Client: The target is large ribosomal subunit protein uL13 from Nitratidesulfovibrio vulgaris.

Target sequence: MKTFSPTPENINREWFVVDASDLVLGRLATQITHRLRGKHKPEFAPHMDNGDFIVVVNCEKIKVTGNKLADKKYYRHSGYVGGLHEITLEKLLASHPERVLMNAVRGMLPKNRLGRAMLKKLKVYAGPEHPHAAQNPQPLAIKY

Starting minibinder: SEEEMSPEERILNIMIFFVLVQEMIAALKKRGKSNKEILAYLREEFKDFVKGMGFTPEEAKEVAEDLLEAFGGDEEAAKEFEEFLLQ

In silico complex, binder last:
């Protein structure tokens, strides 16, 4: 009986969850970015950030494809002691999986206040669990 | 911060970019797109990234050379992509 005065700006923000297990980095990052950039902006509130939240779990299980890409080694001198050896994306995914995905999406978003707000709606976790059960995130299918 | 990029973060971002581009090229070729069409998609998709990275000529050359196989050996497409990175 307490719904007699609904606000005109009641905006439902949806939450989605993606299991990153065995998903290819490029497909995952691109589709997350497209979803964050504008597929879900309501036309009734153009000055408000009404985007959806994307939760990613098992980000340590993201795959990279391509024989040269899996073995591609960048030999850029970083200036760090002991860092002269090769670096591969596979090793970076093993050590910093959340950072890898966040940086991939950040690189494809606008470098402005709107892009920063979109990025804040991306929640990335290693392992199968996330702290967002109360929002009841719905499965999001990553299409090939 | 996003305003300052450590050498390690720069390497990471270049490696991620290379993977994303190679995967997009492969997917678009599977859909029957020409290299000209692929370059148009890459320019639009990555324009903000490229502007934000400020690729050096050496970095752009290396990335474009490594993508030559993804372009099917098309040296003109790889050169055009190198020029895009240097905008």
């Amino acid at each position: 009986m307490k719904t007699f005065s609904p606000t005109p700006e009641n905006i439902n923000r949806e939450w989605f969850v993606v299991d990153a297990s065995d998903l290819v980095l490029g497909r995952l990052a691109t589709q997350i970015t497209h979803r964050l950039r504008g597929k879900h902006k309501p036309e009734f509130a153009p000055h408000m950030d009404n985007g959806d939240f994307i939760v990613v779990v098992n980000c340590e299980k993201i795959k990279v494809t391509g024989n040269k890409l899996a073995d591609k080694k960048y030999y850029r001198h970083s200036g760090y002691v002991g860092g002269l050896h090769e670096i591969t994306l596979e090793k970076l995914l093993a050590s910093h999986p959340e950072r890898v995905l966040m940086n991939a999406v950040r690189g494809m978003l606008p470098k402005n206040r709107l892009g920063r707000a979109m990025l804040k709606k991306l929640k990335v976790y290693a392992g199968p669990e996330h702290p967002h059960a109360a929002q009841n995130p719905q499965p999001l299918a990553i299409k090939y | 911060s996003e305003e300052e990029m450590s050498p390690e973060e720069r390497i990471l971002n270049i490696m991620i970019f290379f993977v994303l581009v190679q995967e997009m090229i492969a997917a678009l070729k599977k859909r029957g797109k020409s290299n000209k069409e692929i370059l148009a998609y890459l320019r639009e998709e990555f324009k903000d990234f490229v502007k934000g990275m400020g690729f050096t000529p050496e970095e752009a050359k290396e990335v474009a050379e490594d993508l030559l196989e993804a372009f099917g050996g098309d040296e003109e497409a790889a050169k055009e992509f190198e020029e895009f990175l240097l905008q």

Consultant: All structures here are predicted, and every verdict on binding is computed from them rather than measured.

Client: Is the binder mutation P7I good or bad for binding?

Consultant: Neither, by prediction. P7, in the binder's first helix, has no stable contact with the target. Isoleucine reaches target R76, while elsewhere binder E62 meets target K72 and binder F46 leaves target M108. With no net benefit, the starting sequence remains the working design.

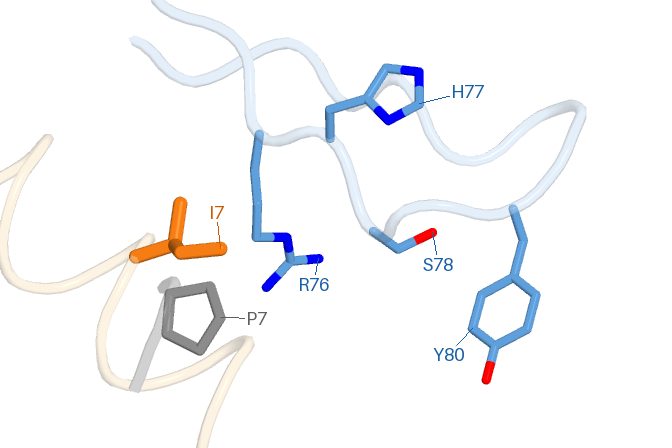
P7I near target R76, H77, S78 and Y80, with the old side chain in gray, the new one in orange and target residues in blue. Only one of the repeated predictions is pictured each time, with dashes for its possible hydrogen bonds; the discussion ignores those that don't recur across predictions.

Client: Is L20F an upgrade?

Consultant: No, a predicted downgrade. L20, in the first helix, rests against target L25, G26 and M108. With phenylalanine, the binder cannot be placed reliably. The rigid ring may be too bulky for that space.

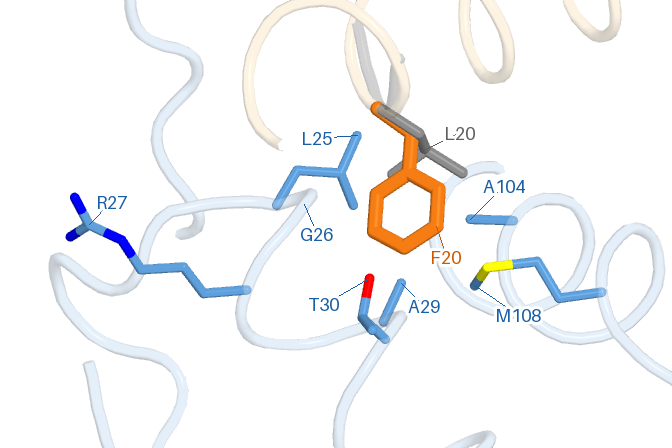
L20F laid onto the earlier design's pose, near target L25, G26, A104 and M108.

Client: Does the E8W variant bind less or more avidly than the working design?

Consultant: About equally avidly, as modelled. E8, in the first helix, only grazes target R99, whereas tryptophan lies against both R76 and R99. Binder L20 loses touch with target L25, though, which may offset the added surface.

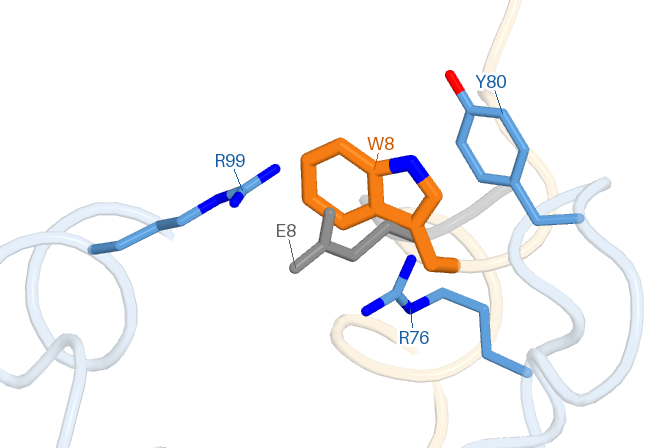
E8W beside target R76, Y80 and R99.

Client: Imagine the working design with only F49E changed. How would its affinity compare?

Consultant: Its predicted affinity is lower. F49, in the second helix, lies against target G107, and the variant has no dependable binding pose. Glycine leaves the backbone accessible to a flat ring, and a charged glutamate is probably a poor substitute for that cover.

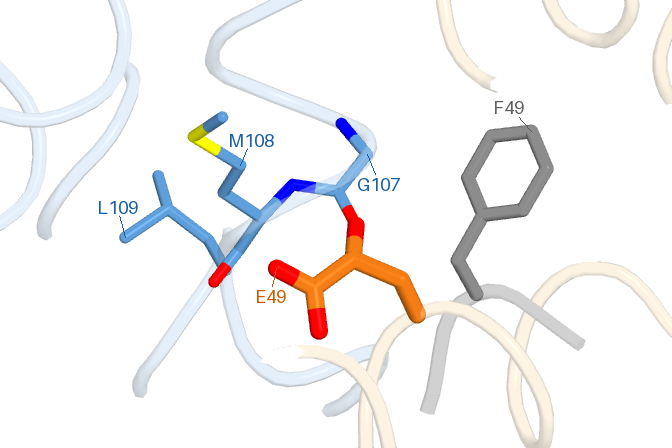
F49E beside target G107, M108 and L109.

Client: Is E69Q expected to keep, gain or lose binding?

Consultant: It is expected to keep it. E69, in the third helix, leans on target K68 and forms a salt bridge with it. Neutral glutamine holds no lasting contact, so that charge pair appears dispensable.

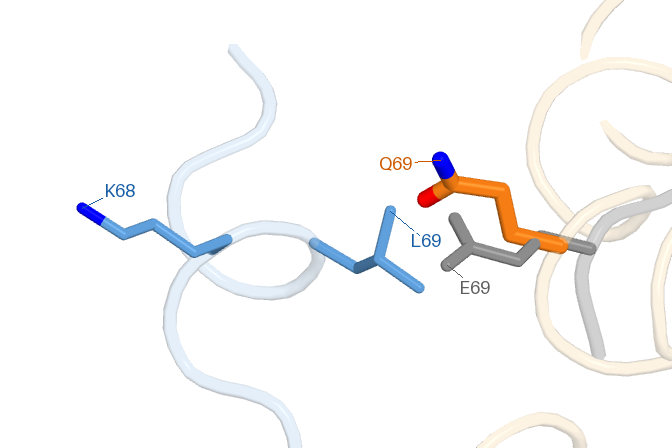
E69Q beside target K68 and L69.

Client: Good or bad for binding: I11E?

Consultant: Bad, according to the prediction. I11, in the first helix, nestles against target Y74 and R76, and with glutamate no convincing complex emerges. A nearby arginine might seem to invite an acid, but nonpolar packing seems to matter more here.

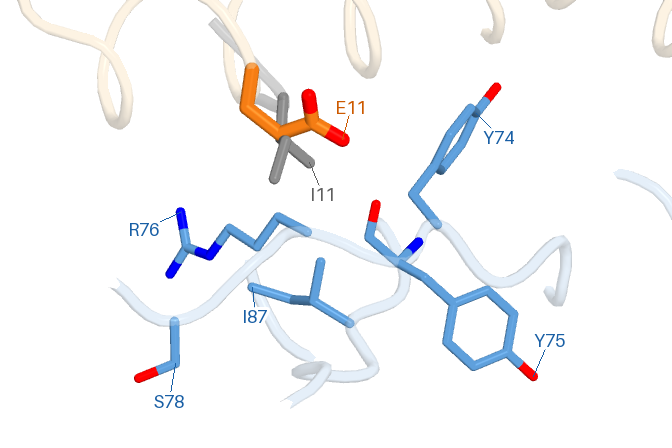
I11E near target Y74, R76 and I87.

Client: Is P7Y an upgrade?

Consultant: No, more of a predicted sidegrade. Where proline has no regular partner, tyrosine brushes target Y75 and R76, while binder I11 loses its contact with R76. The ring apparently buries too little surface to help.

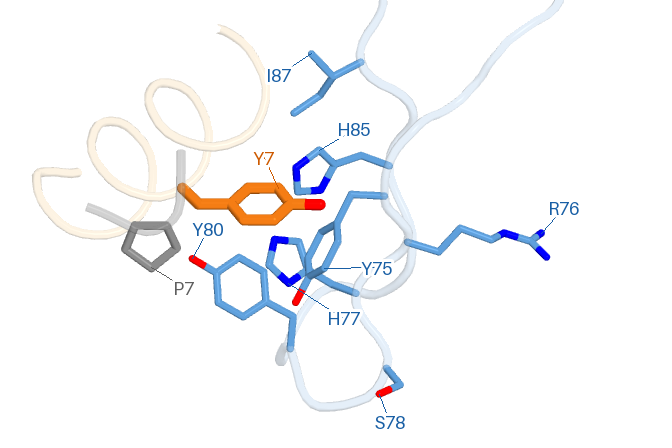
P7Y near target Y75, R76, H77 and Y80.

Client: Does L20E bind less or more avidly than the working design?

Consultant: Less avidly, by prediction. Leucine's fit against target L25, G26 and M108 gives way to an uncertain placement of the binder. Burying a charge in this largely nonpolar patch would cost it its surrounding water, a likely reason for the loss.

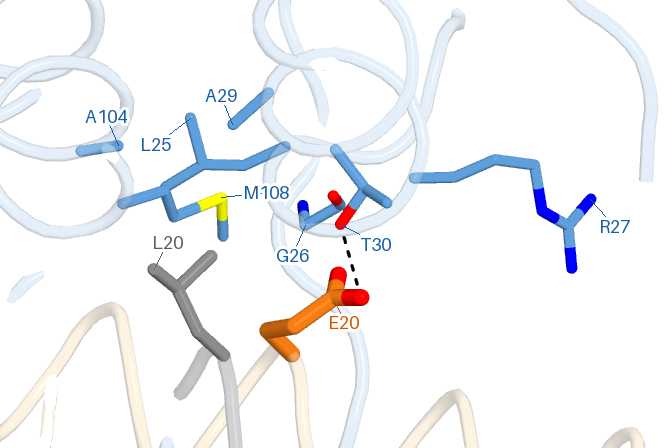
L20E near target L25, G26, A104 and M108.

Client: Suppose the only difference is P7E. How would affinity compare?

Consultant: Computed affinity is roughly unchanged. Glutamate skims target Y75 and H77, adding little over proline. Since branched, aromatic and acidic replacements all fare alike, binder position 7 looks like a tolerant edge of the interface.

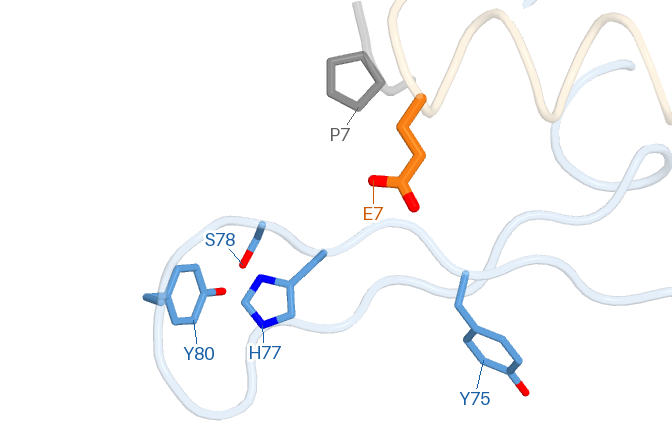
P7E near target Y75, H77, S78 and Y80.

Client: Should E23Y keep, gain or lose binding?

Consultant: It is predicted to keep it. E23, in the first helix, touches target V24 and hydrogen-bonds to T65 and the backbone of G26. Tyrosine instead lies against target G26 and R27, and binder L20 loses contact with target L25. The new packing may roughly repay the lost hydrogen bonds.

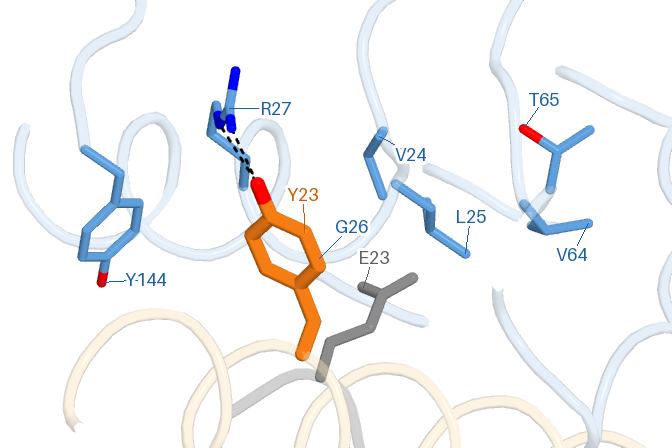
E23Y near target V24, G26, R27 and T65.

Client: Is E2Y good or bad for binding?

Consultant: Bad, as modelled. E2 sits in a loop at the binder's beginning without a consistent target contact, and the tyrosine variant has no trustworthy pose. The contacts do not explain this loss. The working design is still the starting sequence.

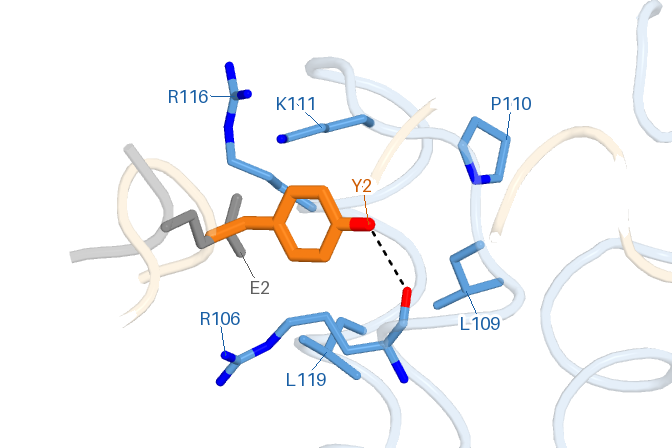
E2Y with target R106, P110, K111 and R116.

Client: Is L20M an upgrade?

Consultant: Yes, a large predicted upgrade. Leucine touches target L25, G26 and M108; methionine keeps G26 and M108 and reaches A104 in place of L25. Binder F49 also gains a backbone-to-backbone hydrogen bond with target G107, although binder R31 comes close to the similarly charged target R27.

Methionine is nonpolar, unbranched and flexible, so it plausibly settles into a space that leucine fills less well and that suits neither a ring nor a charge. L20M joins the working design.

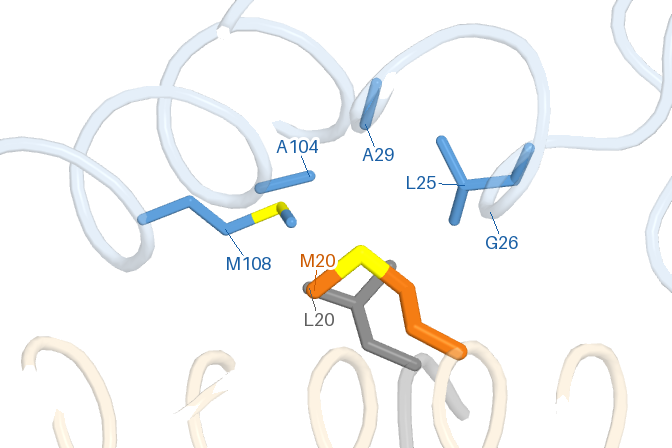
L20M among target L25, G26, A29, A104 and M108.

Client: Does adding L12I make that design bind less or more avidly?

Consultant: More avidly, the prediction says. L12, in the first helix, contacts target L92 and R99, while isoleucine keeps only L92. Elsewhere, binder E44 gains a salt bridge with target K39, and binder R31 no longer crowds target R27. Branching nearer the backbone may reseat the helix favorably, though the local contacts alone do not explain the gain. L12I is carried forward with L20M.

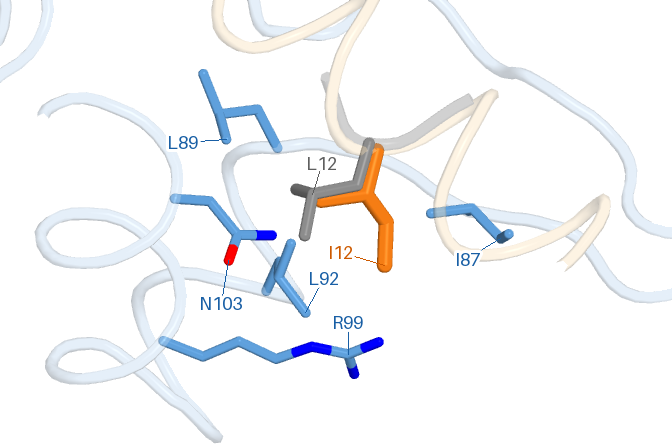
L12I near target L89, L92, R99 and N103.

Client: Imagine this working design with M20N. How would its affinity compare?

Consultant: Its expected affinity is far lower. In the working design, M20 now fits against target L25, G26, A104 and M108, whereas asparagine leaves the binder without a reliable placement. Its short, polar side chain probably cannot fill that nonpolar space or satisfy its own hydrogen bonds there.

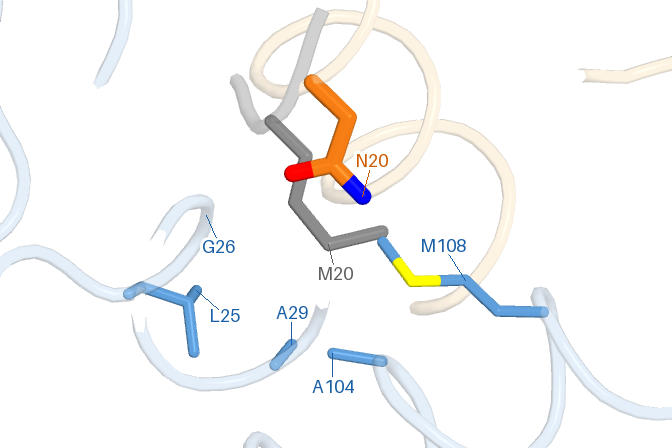
M20N among target L25, G26, A29, A104 and M108.

Client: Is E45Q likely to keep, gain or lose binding?

Consultant: It is predicted to lose a great deal. E45, in the second helix, hydrogen-bonds to target H34, while glutamine only brushes target T30 and M108. The salt bridge from binder E44 to target K39 also goes, although binder F18 gains contact with target K72. The charged carboxylate may be the better partner for histidine and help hold this helix in place. E45 stays.

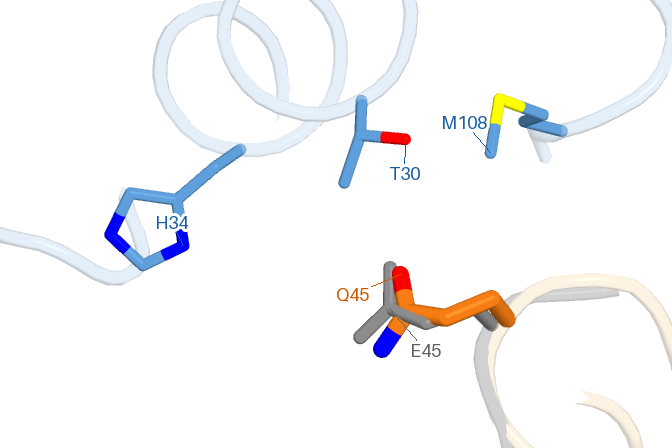
E45Q near target T30, H34 and M108.

Client: Good or bad for binding: F18E?

Consultant: Good, by prediction. F18, in the first helix, rests on target L69, while glutamate makes only glancing contact with L69, K72 and Y74. Elsewhere, binder E9 regains a salt bridge with target R106, binder Q22 hydrogen-bonds to the backbone of target T65, and binder D66 settles against target L69. Binder I11 loses target R76, and binder E44 loses its bridge to target K39.

Removing the ring may let neighboring side chains seat better, and an acid may suit the nearby lysine, though it forms no salt bridge with it. F18E is kept.

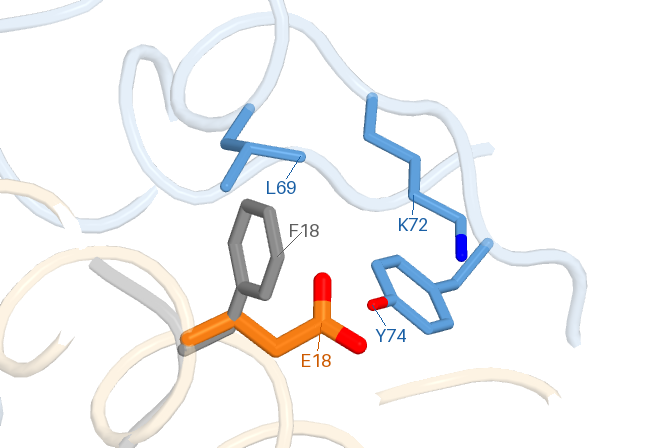
F18E beside target L69, K72 and Y74.

Client: Which design comes out best overall?

Consultant: The one carrying L12I, F18E and L20M. It is predicted to bind far better than the start, with a confidently modelled interface.

Final sequence: SEEEMSPEERIINIMIFEVMVQEMIAALKKRGKSNKEILAYLREEFKDFVKGMGFTPEEAKEVAEDLLEAFGGDEEAAKEFEEFLLQ

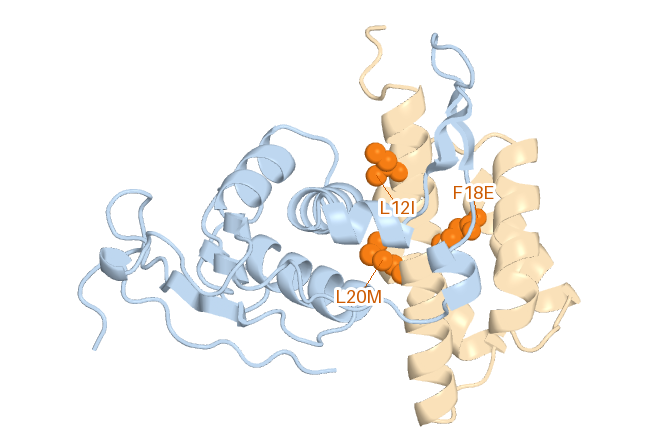
The whole final complex, with the target in pale blue, the binder in pale orange and the side chains changed by L12I, F18E and L20M as orange spheres.

Client: What does this target want from a binder?

Consultant: The predictions favor a nonpolar face on the first helix. Binder I11 and I14 meet target Y74, I12 meets L92, M15 spans Y74 and I87 through L89, I16 meets V100 and A104, and V19 meets V64, L69 and L89. At binder position 20, flexible methionine does best of the side chains tried against target L25, G26, A104 and M108. On the second helix, the predictions favor F49 over target G107 and glutamate at position 45 facing target H34.

Polar contacts surround that core. Binder E9 pairs with target R99 and R106, D48 with R37, and E62 and D66 with K72, while binder N13 and Q22 supply hydrogen bonds. No variant tests these individually. At binder position 18, glutamate is favored over phenylalanine, and positions 7, 8, 23 and 69 tolerate the replacements tried without benefit.

The predictions argue against glutamate at binder positions 11, 20 and 49, phenylalanine or asparagine at 20, glutamine at 45 and, for unclear reasons, tyrosine at 2.